# Substitutions in a minibinder against a Glutamicibacter glutaredoxin domain protein

The starting design was a 90-residue helical minibinder directed at a glutaredoxin domain-containing protein from Glutamicibacter.

Starting design: NNNPNSPAGQKRQLIGMLRFLIPYLQRLMRELGVDDEELDRLIIKYQDYISLVAPMKLSDEEDEEVVKILEKYRKRIVKLIKKYERKRAQ

Target: MNVTVFTTTSCQKCRITKRKLDDAKIPYATIDASTKENEPLAAAIRARAEELNTPAEMPYVTVYDEHNVLIADWFSFRPDLINEHILEAN

This is the structural model for those sequences.
């Protein structure tokens, strides 16, 4: 299972999401999407929010299985989805 | 291990970026009607490599080599994204 948390500056919901994963000892990658270097990434994330018909409110979280298949992705702090797709999957 | 400065941490970050950037590039290509078989083969090669290395537990030295390859992939994908975003803006 591969978990990625995309963050922005001054993001309380990002901090809370990472804290919940840290408390559960879940390995995850953190990527700051607010940097100038990551502008194409930030554009891609906004496009995904449009596809999902939801605001692009950070964090953006992705969960892939060991077969490189996307299990779930979401925006914002979603403890329900963290529990369902990350914590209970373990 | 969530250390972004370790080779394994850098590998996870690059994989997280590429898993998202590649589908975004493919979306841009579809929107612009780009039909490029050579690029399609390149994308498949990149996705296959990502699928191979993502679940591997490797030494730091081995992960450093993977990071070099993934960074080359990221740079090429970003360059293509910028190219097609400019074309879309015309």
């Amino acid at each position: 299972m591969n978990v990625t948390v995309f963050t922005t500056t001054s993001c309380q919901k990002c901090r809370i999401t990472k804290r919940k994963l840290d408390d559960a000892k879940i390995p995850y990658a953190t990527i700051d999407a607010s940097t100038k270097e990551n502008e194409p990434l930030a554009a891609a994330i906004r496009a995904r929010a449009e596809e999902l018909n939801t605001p692009a409110e950070m964090p953006y979280v992705t969960v892939y299985d060991e077969h490189n298949v996307l299990i779930a992705d979401w925006f914002s702090f979603r403890p329900d989805l963290i529990n369902e797709h990350i914590l209970e999957a373990n | 291990n969530n250390n972004p400065n370790s080779p394994a941490g850098q590998k996870r970050q690059l994989i997280g970026m590429l898993r998202f950037l590649i589908p975004y590039l493919q979306r841009l290509m579809r929107e612009l009607g780009v039909d490029d078989e050579e690029l399609d083969r390149l994308i498949i090669k990149y996705q296959d490599y990502i699928s191979l290395v993502a679940p591997m537990k490797l030494s730091d030295e081995e992960d450093e080599e993977v990071v070099k390859i993934l960074e080359k992939y990221r740079k090429r994908i970003v360059k293509l994204i910028k190219k097609y975003e400019r074309k879309r803006a015309q």

All structures and binding outcomes described here came from computation, and none was measured.

Binder helix 1 supplied most of the interface. Its Phe20 lay against target Leu41, Ala44, Ile45, Arg48 and Tyr60, where a helix meets a strand, with binder Met17, Leu21 and Tyr24 packed alongside. Hydrogen bonds and salt bridges bordered this largely nonpolar center. Each candidate was made by substituting binder residues in the baseline, the best design up to that point, and was compared with it.

## Arg27Ser and Leu52Lys

Arg27 in helix 1 formed salt bridges with target Glu50 and Glu51 and a hydrogen bond to the backbone of target Ala47. Leu52 in helix 2 had no stable target contact. The candidate was a better predicted binder and became the baseline. Neither new residue engaged the target, although binder Asn2 gained a hydrogen bond to target Asp22. The contacts did not readily explain the improvement.

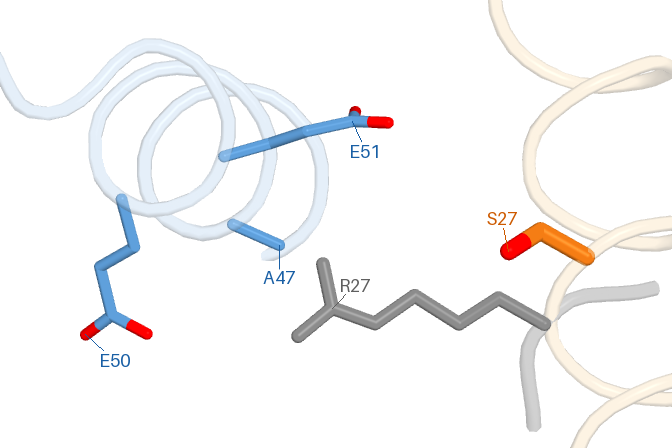
Arg27Ser near target Ala47, Glu50 and Glu51, with the old side chain gray, the new one orange and target residues blue. Dashes in these pictures mark polar contacts in a single prediction; the description keeps to bonds found in a majority of the models.

## Ile50Asn and Arg74Glu

Ile50 in helix 2 grazed target Asn68, and Arg74 in helix 3 formed a salt bridge with target Glu37. The calculation disfavored the pair, and the baseline stood. Both contacts disappeared, as did hydrogen bonds from binder Gln47 and Ser51 to target Asn68. Reversing the charge opposite a glutamate probably contributed.

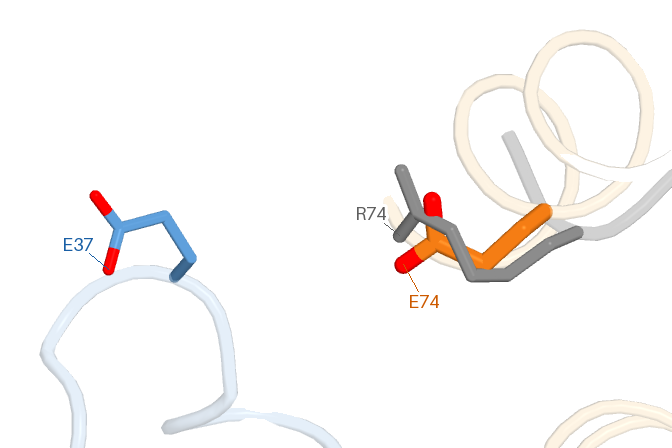
Arg74Glu with target Glu37.

## Arg12Met and Leu39Asp

Arg12 in helix 1 lightly touched target Tyr28 and Ala29, while Leu39 in helix 2 had no regular target partner. These substitutions were predicted to weaken binding and were dropped. Met12 packed against target Tyr28, but binder Gln13 lost its packing with target Ile31. Aspartate, a poor helix former, may also have unsettled helix 2.

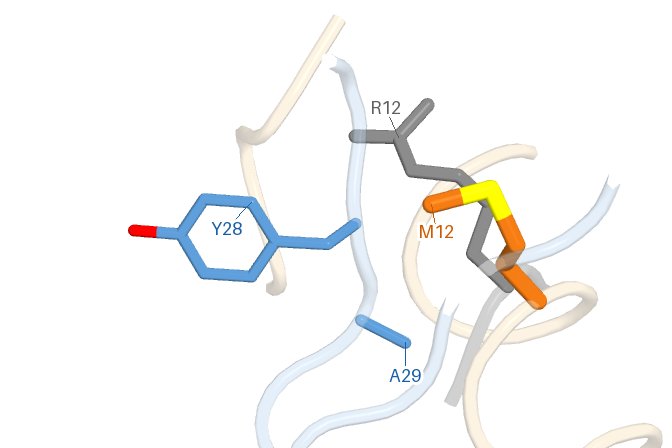
Arg12Met beside target Tyr28 and Ala29.

## Lys57Glu

Lys57 sat in a binder loop without lasting target contact. Reversing its charge gave a poorer predicted binder, which was set aside. Glu57 also made no steady contact. Elsewhere, binder Gln47 lost its backbone hydrogen bond to target Asn68 and binder Tyr24 reached target Ala47, leaving the cause unclear.

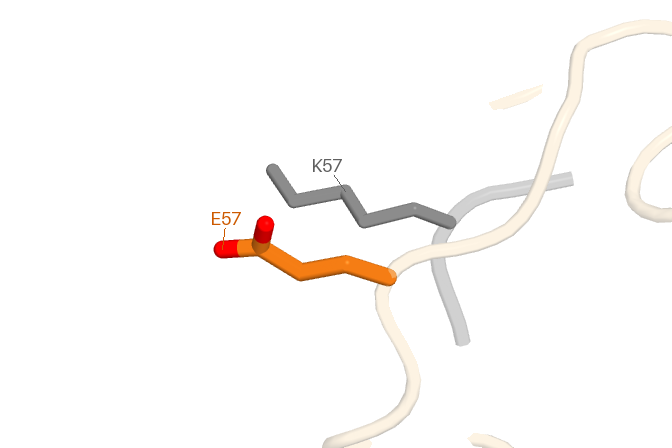
Lys57Glu, with no target residue near enough to draw.

## Arg19Gln and Tyr24Leu

In helix 1, Arg19 packed and hydrogen-bonded with target Asn2, Tyr64 and Asn68, and Tyr24 rested on target Ala44. This candidate was disfavored by the calculation and not retained. Leu24 still met target Ala44, but Gln19 no longer reached target Asn2. Either smaller side chain could have been responsible.

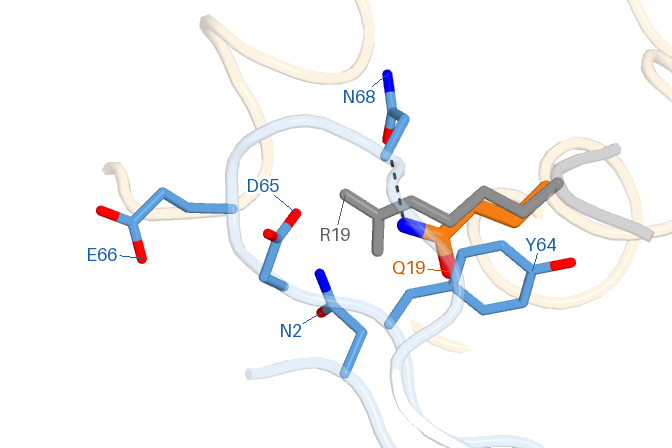
Arg19Gln among target residues including Asn2, Tyr64 and Asn68.

## Asn2Thr and Met17Thr

Binder Asn2, in the N-terminal loop, hydrogen-bonded to target Asp22 and the backbone of target Tyr28. Met17 in helix 1 covered target Ile31. Predicted binding weakened, so neither substitution was kept. Thr2 lost its hold on the target, and Thr17 only brushed target Ile31 and Leu41, suggesting that threonine was too short to replace methionine there.

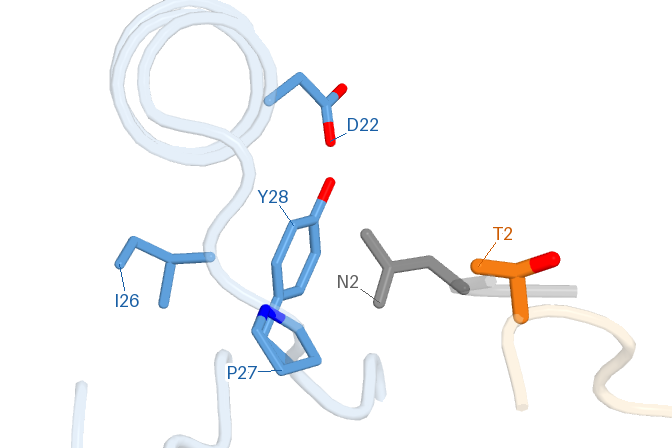
Asn2Thr with target Asp22, Ile26, Pro27 and Tyr28.

## Gly16Ala and Tyr24Met

Gly16 in helix 1 lay just within reach of target Thr4, Phe6 and Ile31, and Tyr24 contacted target Ala44. The result was a poorer predicted binder, leaving the baseline unchanged. Ala16 packed against target Thr4, Met24 shifted to target Pro40, and backbone hydrogen bonds to target Tyr64 and Asn68 were lost. The added methyl group or the missing ring may have altered how the helix sat.

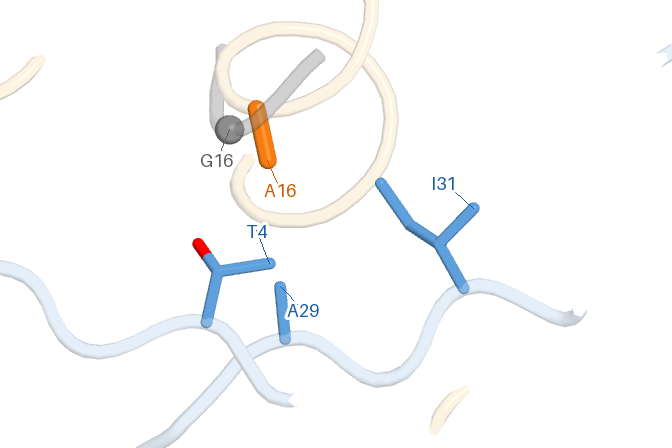
Gly16Ala facing target Thr4, Ala29 and Ile31.

## Phe20Leu and Tyr24Asp

Phe20 occupied the center of the interface, against target Phe6, Leu41, Ala44, Ile45, Arg48 and Tyr60. One turn along, Tyr24 touched target Ala44. The calculation favored this candidate, and both substitutions entered the baseline.

Leu20 retained target Phe6, Leu41, Ile45 and Tyr60, and Asp24 stayed on target Ala44. Binder Leu21 gained packing with target Pro40, as did binder Ser51 with target Asn68. Reduced bulk may have let these residues settle closer, although this comparison could not separate the two substitutions.

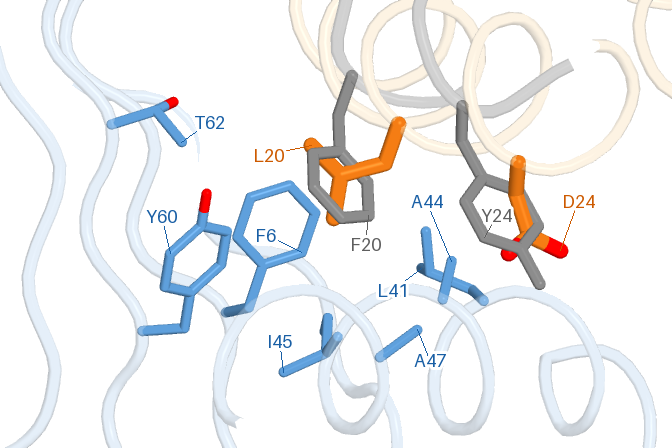
Phe20Leu and Tyr24Asp with target residues including Phe6, Leu41, Ala44, Ile45 and Tyr60.

## Leu20Phe and Leu21Asp

Leu20 sat among target Phe6, Leu41, Ile45 and Tyr60, and neighboring Leu21 covered target Pro40 and Leu41. Replacing both was predicted to weaken binding greatly, and the leucines stayed. No reliable bound arrangement emerged, so new contacts could not be assigned. The cost of burying a carboxylate against nonpolar side chains was one plausible cause.

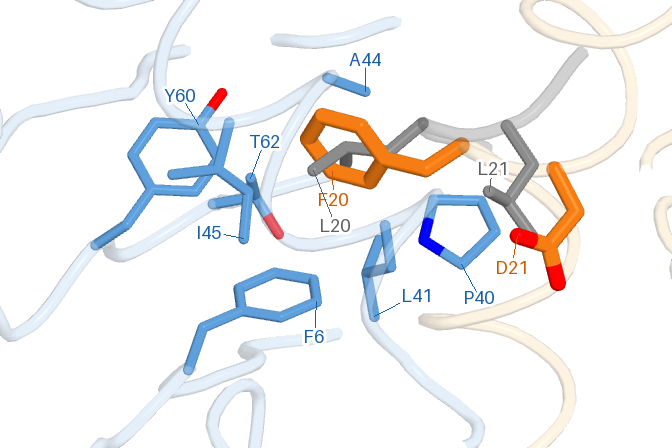
Leu20Phe and Leu21Asp with target residues including Phe6, Pro40, Leu41 and Tyr60.

## Leu21Ile

Leu21, which lay across target Pro40 and Leu41, was exchanged for its isomer. The candidate was a much poorer predicted binder and was discarded. Ile21 kept target Leu41 but lost target Pro40. Hydrophobicity alone appeared insufficient, perhaps because isoleucine branches nearer the backbone and presents a different shape to the target helix.

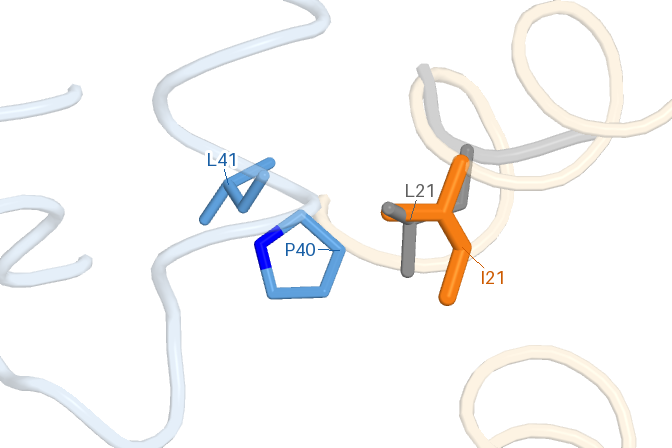
Leu21Ile against target Pro40 and Leu41.

## Gln13Ser

Gln13 in helix 1 hydrogen-bonded to the backbone of target Thr30 and leaned on target Ile31. Serine was disfavored by the calculation, so glutamine remained. Ser13 preserved the packing but not the hydrogen bond, probably because its short side chain could not reach the strand backbone.

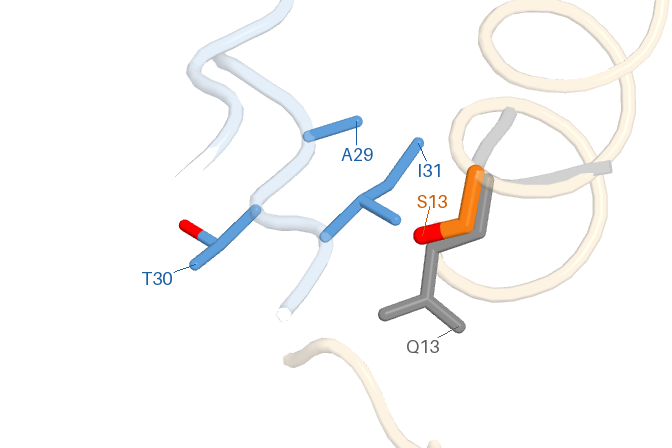
Gln13Ser alongside target Ala29, Thr30 and Ile31.

## Arg19Lys and Arg74Leu

Arg19 packed against target Tyr64 and hydrogen-bonded to target Asn68, while Arg74 paired with target Glu37. The calculation strongly disfavored this combination, and both arginines stayed. Lys19 kept both partners, whereas Leu74 had none. Loss of the salt bridge was a likely contributor, consistent with the Arg74Glu candidate, though neither isolated it.

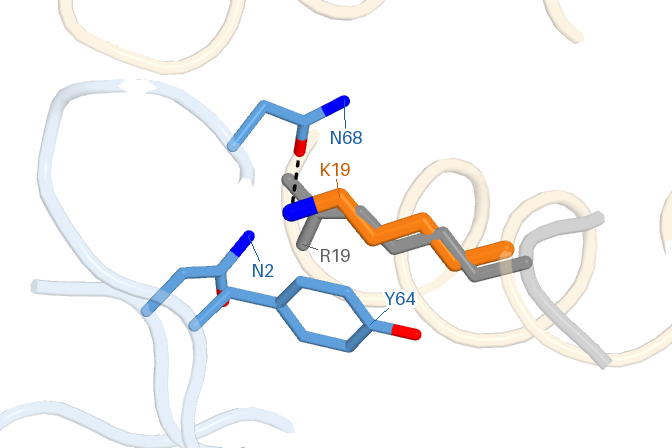
Arg19Lys with target Asn2, Tyr64 and Asn68.

## Ala54Gly and Val78Glu

Ala54 in helix 2 made marginal contact with target Asn2, and Val78 in helix 3 rested on target Pro40. A much poorer predicted binder resulted and was not carried forward. Gly54 lost its contact, while Glu78 remained on the proline. Glutamate may have been ill suited to a nonpolar ring near target Glu37, and glycine may have loosened helix 2.

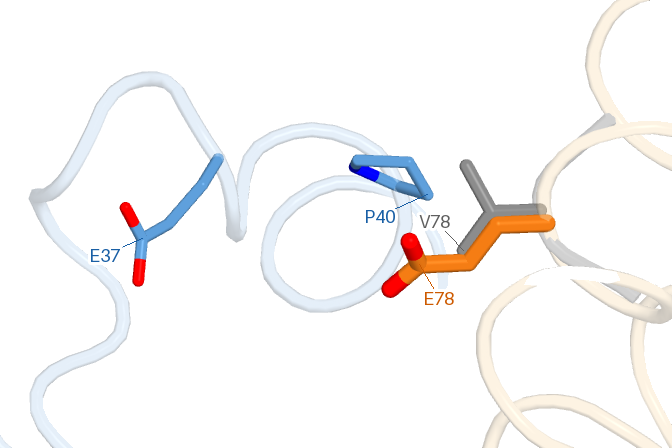
Val78Glu near target Glu37 and Pro40.

## Asp24Tyr

Asp24 in helix 1, which packed only against target Ala44, was returned to tyrosine. This was predicted to strengthen binding greatly, and the candidate became the baseline. Tyr24 spread across target Ala43, Ala44 and Ala47, whose small methyl groups probably suited a broad ring better than a carboxylate. The design now differed from the earlier Phe20 baseline only by Phe20Leu, indicating that leucine had driven the gain when it arrived with Asp24.

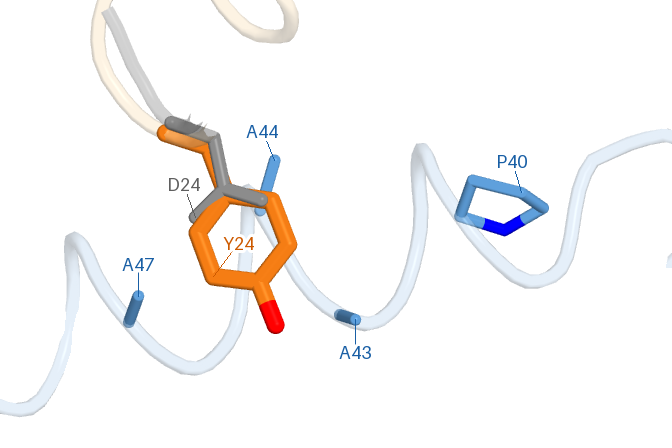
Asp24Tyr with target Pro40, Ala43, Ala44 and Ala47.

## Asn2Arg and Ser51Arg

Binder Asn2 lay against target Pro27 and Tyr28, hydrogen-bonding to the latter's backbone. Ser51 in helix 2 packed and hydrogen-bonded with target Asn68. Predicted binding was essentially unchanged, and the baseline was retained. Arg2 only skimmed target Tyr28, and Arg51 kept the packing without the hydrogen bond. These peripheral bonds may have been dispensable, or their loss offset in ways the contacts did not show.

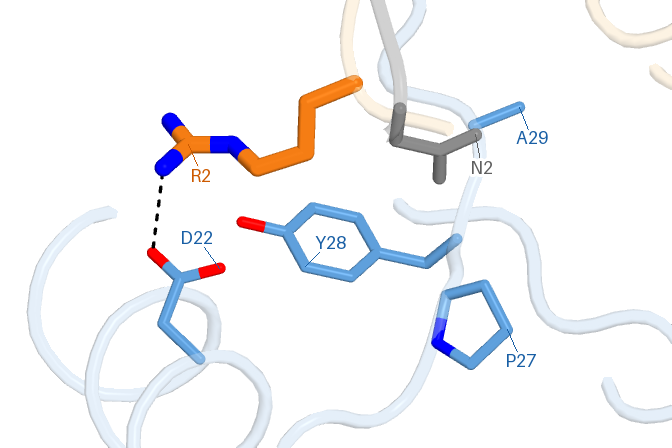
Asn2Arg near target Asp22, Pro27, Tyr28 and Ala29.

## Tyr24Ile

Tyr24, spanning target Ala43, Ala44 and Ala47, was replaced with isoleucine. The substitution was strongly disfavored by the calculation and dropped. Ile24 reached only target Ala44, and binder Val78 parted from target Pro40. A compact, branched side chain apparently could not cover the surface as the ring had.

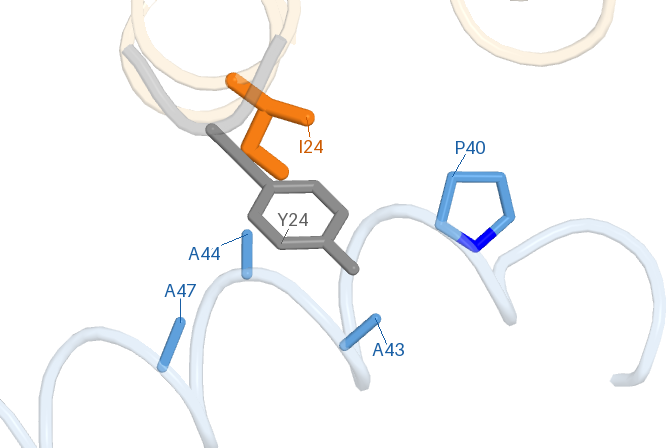
Tyr24Ile opposite target Pro40, Ala43, Ala44 and Ala47.

## Leu20Phe and Glu85Asp

Leu20 contacted target Phe6, Leu41, Ile45 and Tyr60, while Glu85 in helix 3 grazed target Ala43. Together the substitutions were predicted to weaken binding sharply, and neither was adopted. Asp85 made no stable contact. Phe20 added target Ala44 and Arg48, but binder Met17 lost target Leu41 and binder Leu21 lost target Pro40. The larger ring seemed to gain contacts at its neighbors' expense, although Asp85 may have shared the cost.

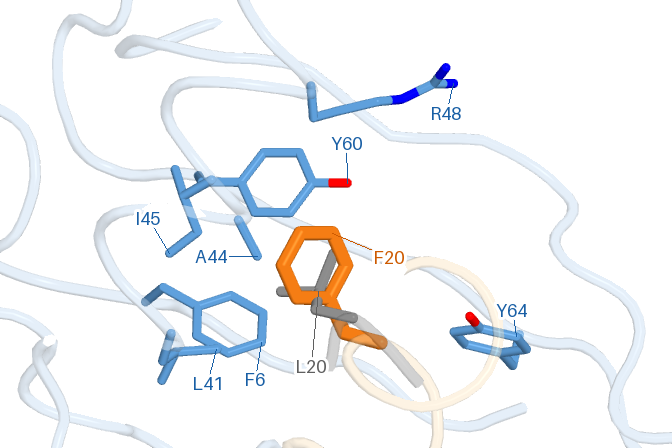
Leu20Phe among target residues including Phe6, Leu41, Ala44, Ile45, Arg48 and Tyr60.

## Tyr24Arg and Lys82Tyr

Tyr24 covered the alanines of the target helix, and Lys82 in helix 3 scarcely reached target Pro40. This candidate was a poorer predicted binder and did not replace the baseline. Tyr82 packed against the proline, but Arg24 held only target Ala44. The added packing probably failed to make up for the ring lost at position 24.

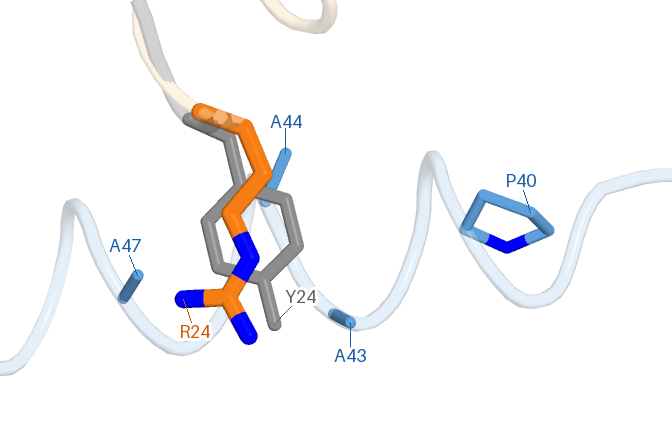
Tyr24Arg with target Pro40, Ala43, Ala44 and Ala47.

## The design carrying Phe20Leu, Arg27Ser and Leu52Lys

The best design overall was the baseline established by Asp24Tyr. It carried Phe20Leu, Arg27Ser and Leu52Lys, had a confidently modelled interface, and was a far better predicted binder than the starting design.

Final sequence: NNNPNSPAGQKRQLIGMLRLLIPYLQSLMRELGVDDEELDRLIIKYQDYISKVAPMKLSDEEDEEVVKILEKYRKRIVKLIKKYERKRAQ

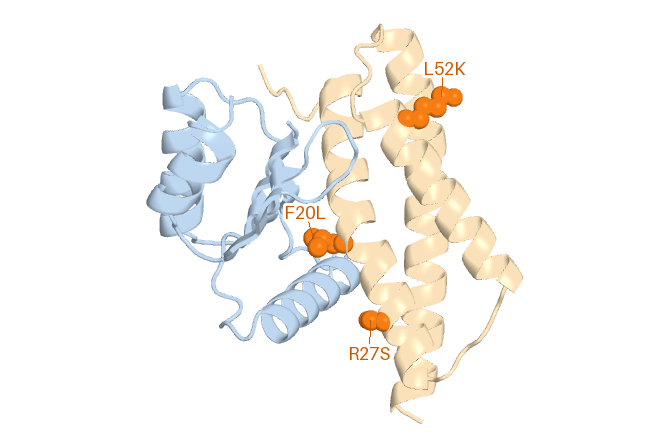
The final complex, with the target pale blue, the binder pale orange and side chains that differ from the start as orange spheres.

The predictions favored a closely fitted nonpolar face on binder helix 1. The clearest preferences were leucine at 20 against target Phe6, Leu41, Ile45 and Tyr60, leucine at 21 over target Pro40 and Leu41, and tyrosine at 24 across target Ala43, Ala44 and Ala47. Beside this face, position 13 favored glutamine, long enough to hydrogen-bond to the backbone of target Thr30.

Paired substitutions gave less direct support for keeping binder Met17 on target Ile31 and Leu41, binder Arg19 at target Tyr64 and Asn68, binder Arg74 opposite target Glu37, and binder Val78 on target Pro40. Binder positions 2 and 51 appeared more tolerant.

The calculations argued against phenylalanine at 20, isoleucine at 21, aspartate or isoleucine at 24 and serine at 13, and more tentatively against acidic residues at 74 or 78. Overall, they favored side chains shaped to their patch of the target that left room for their neighbors to pack.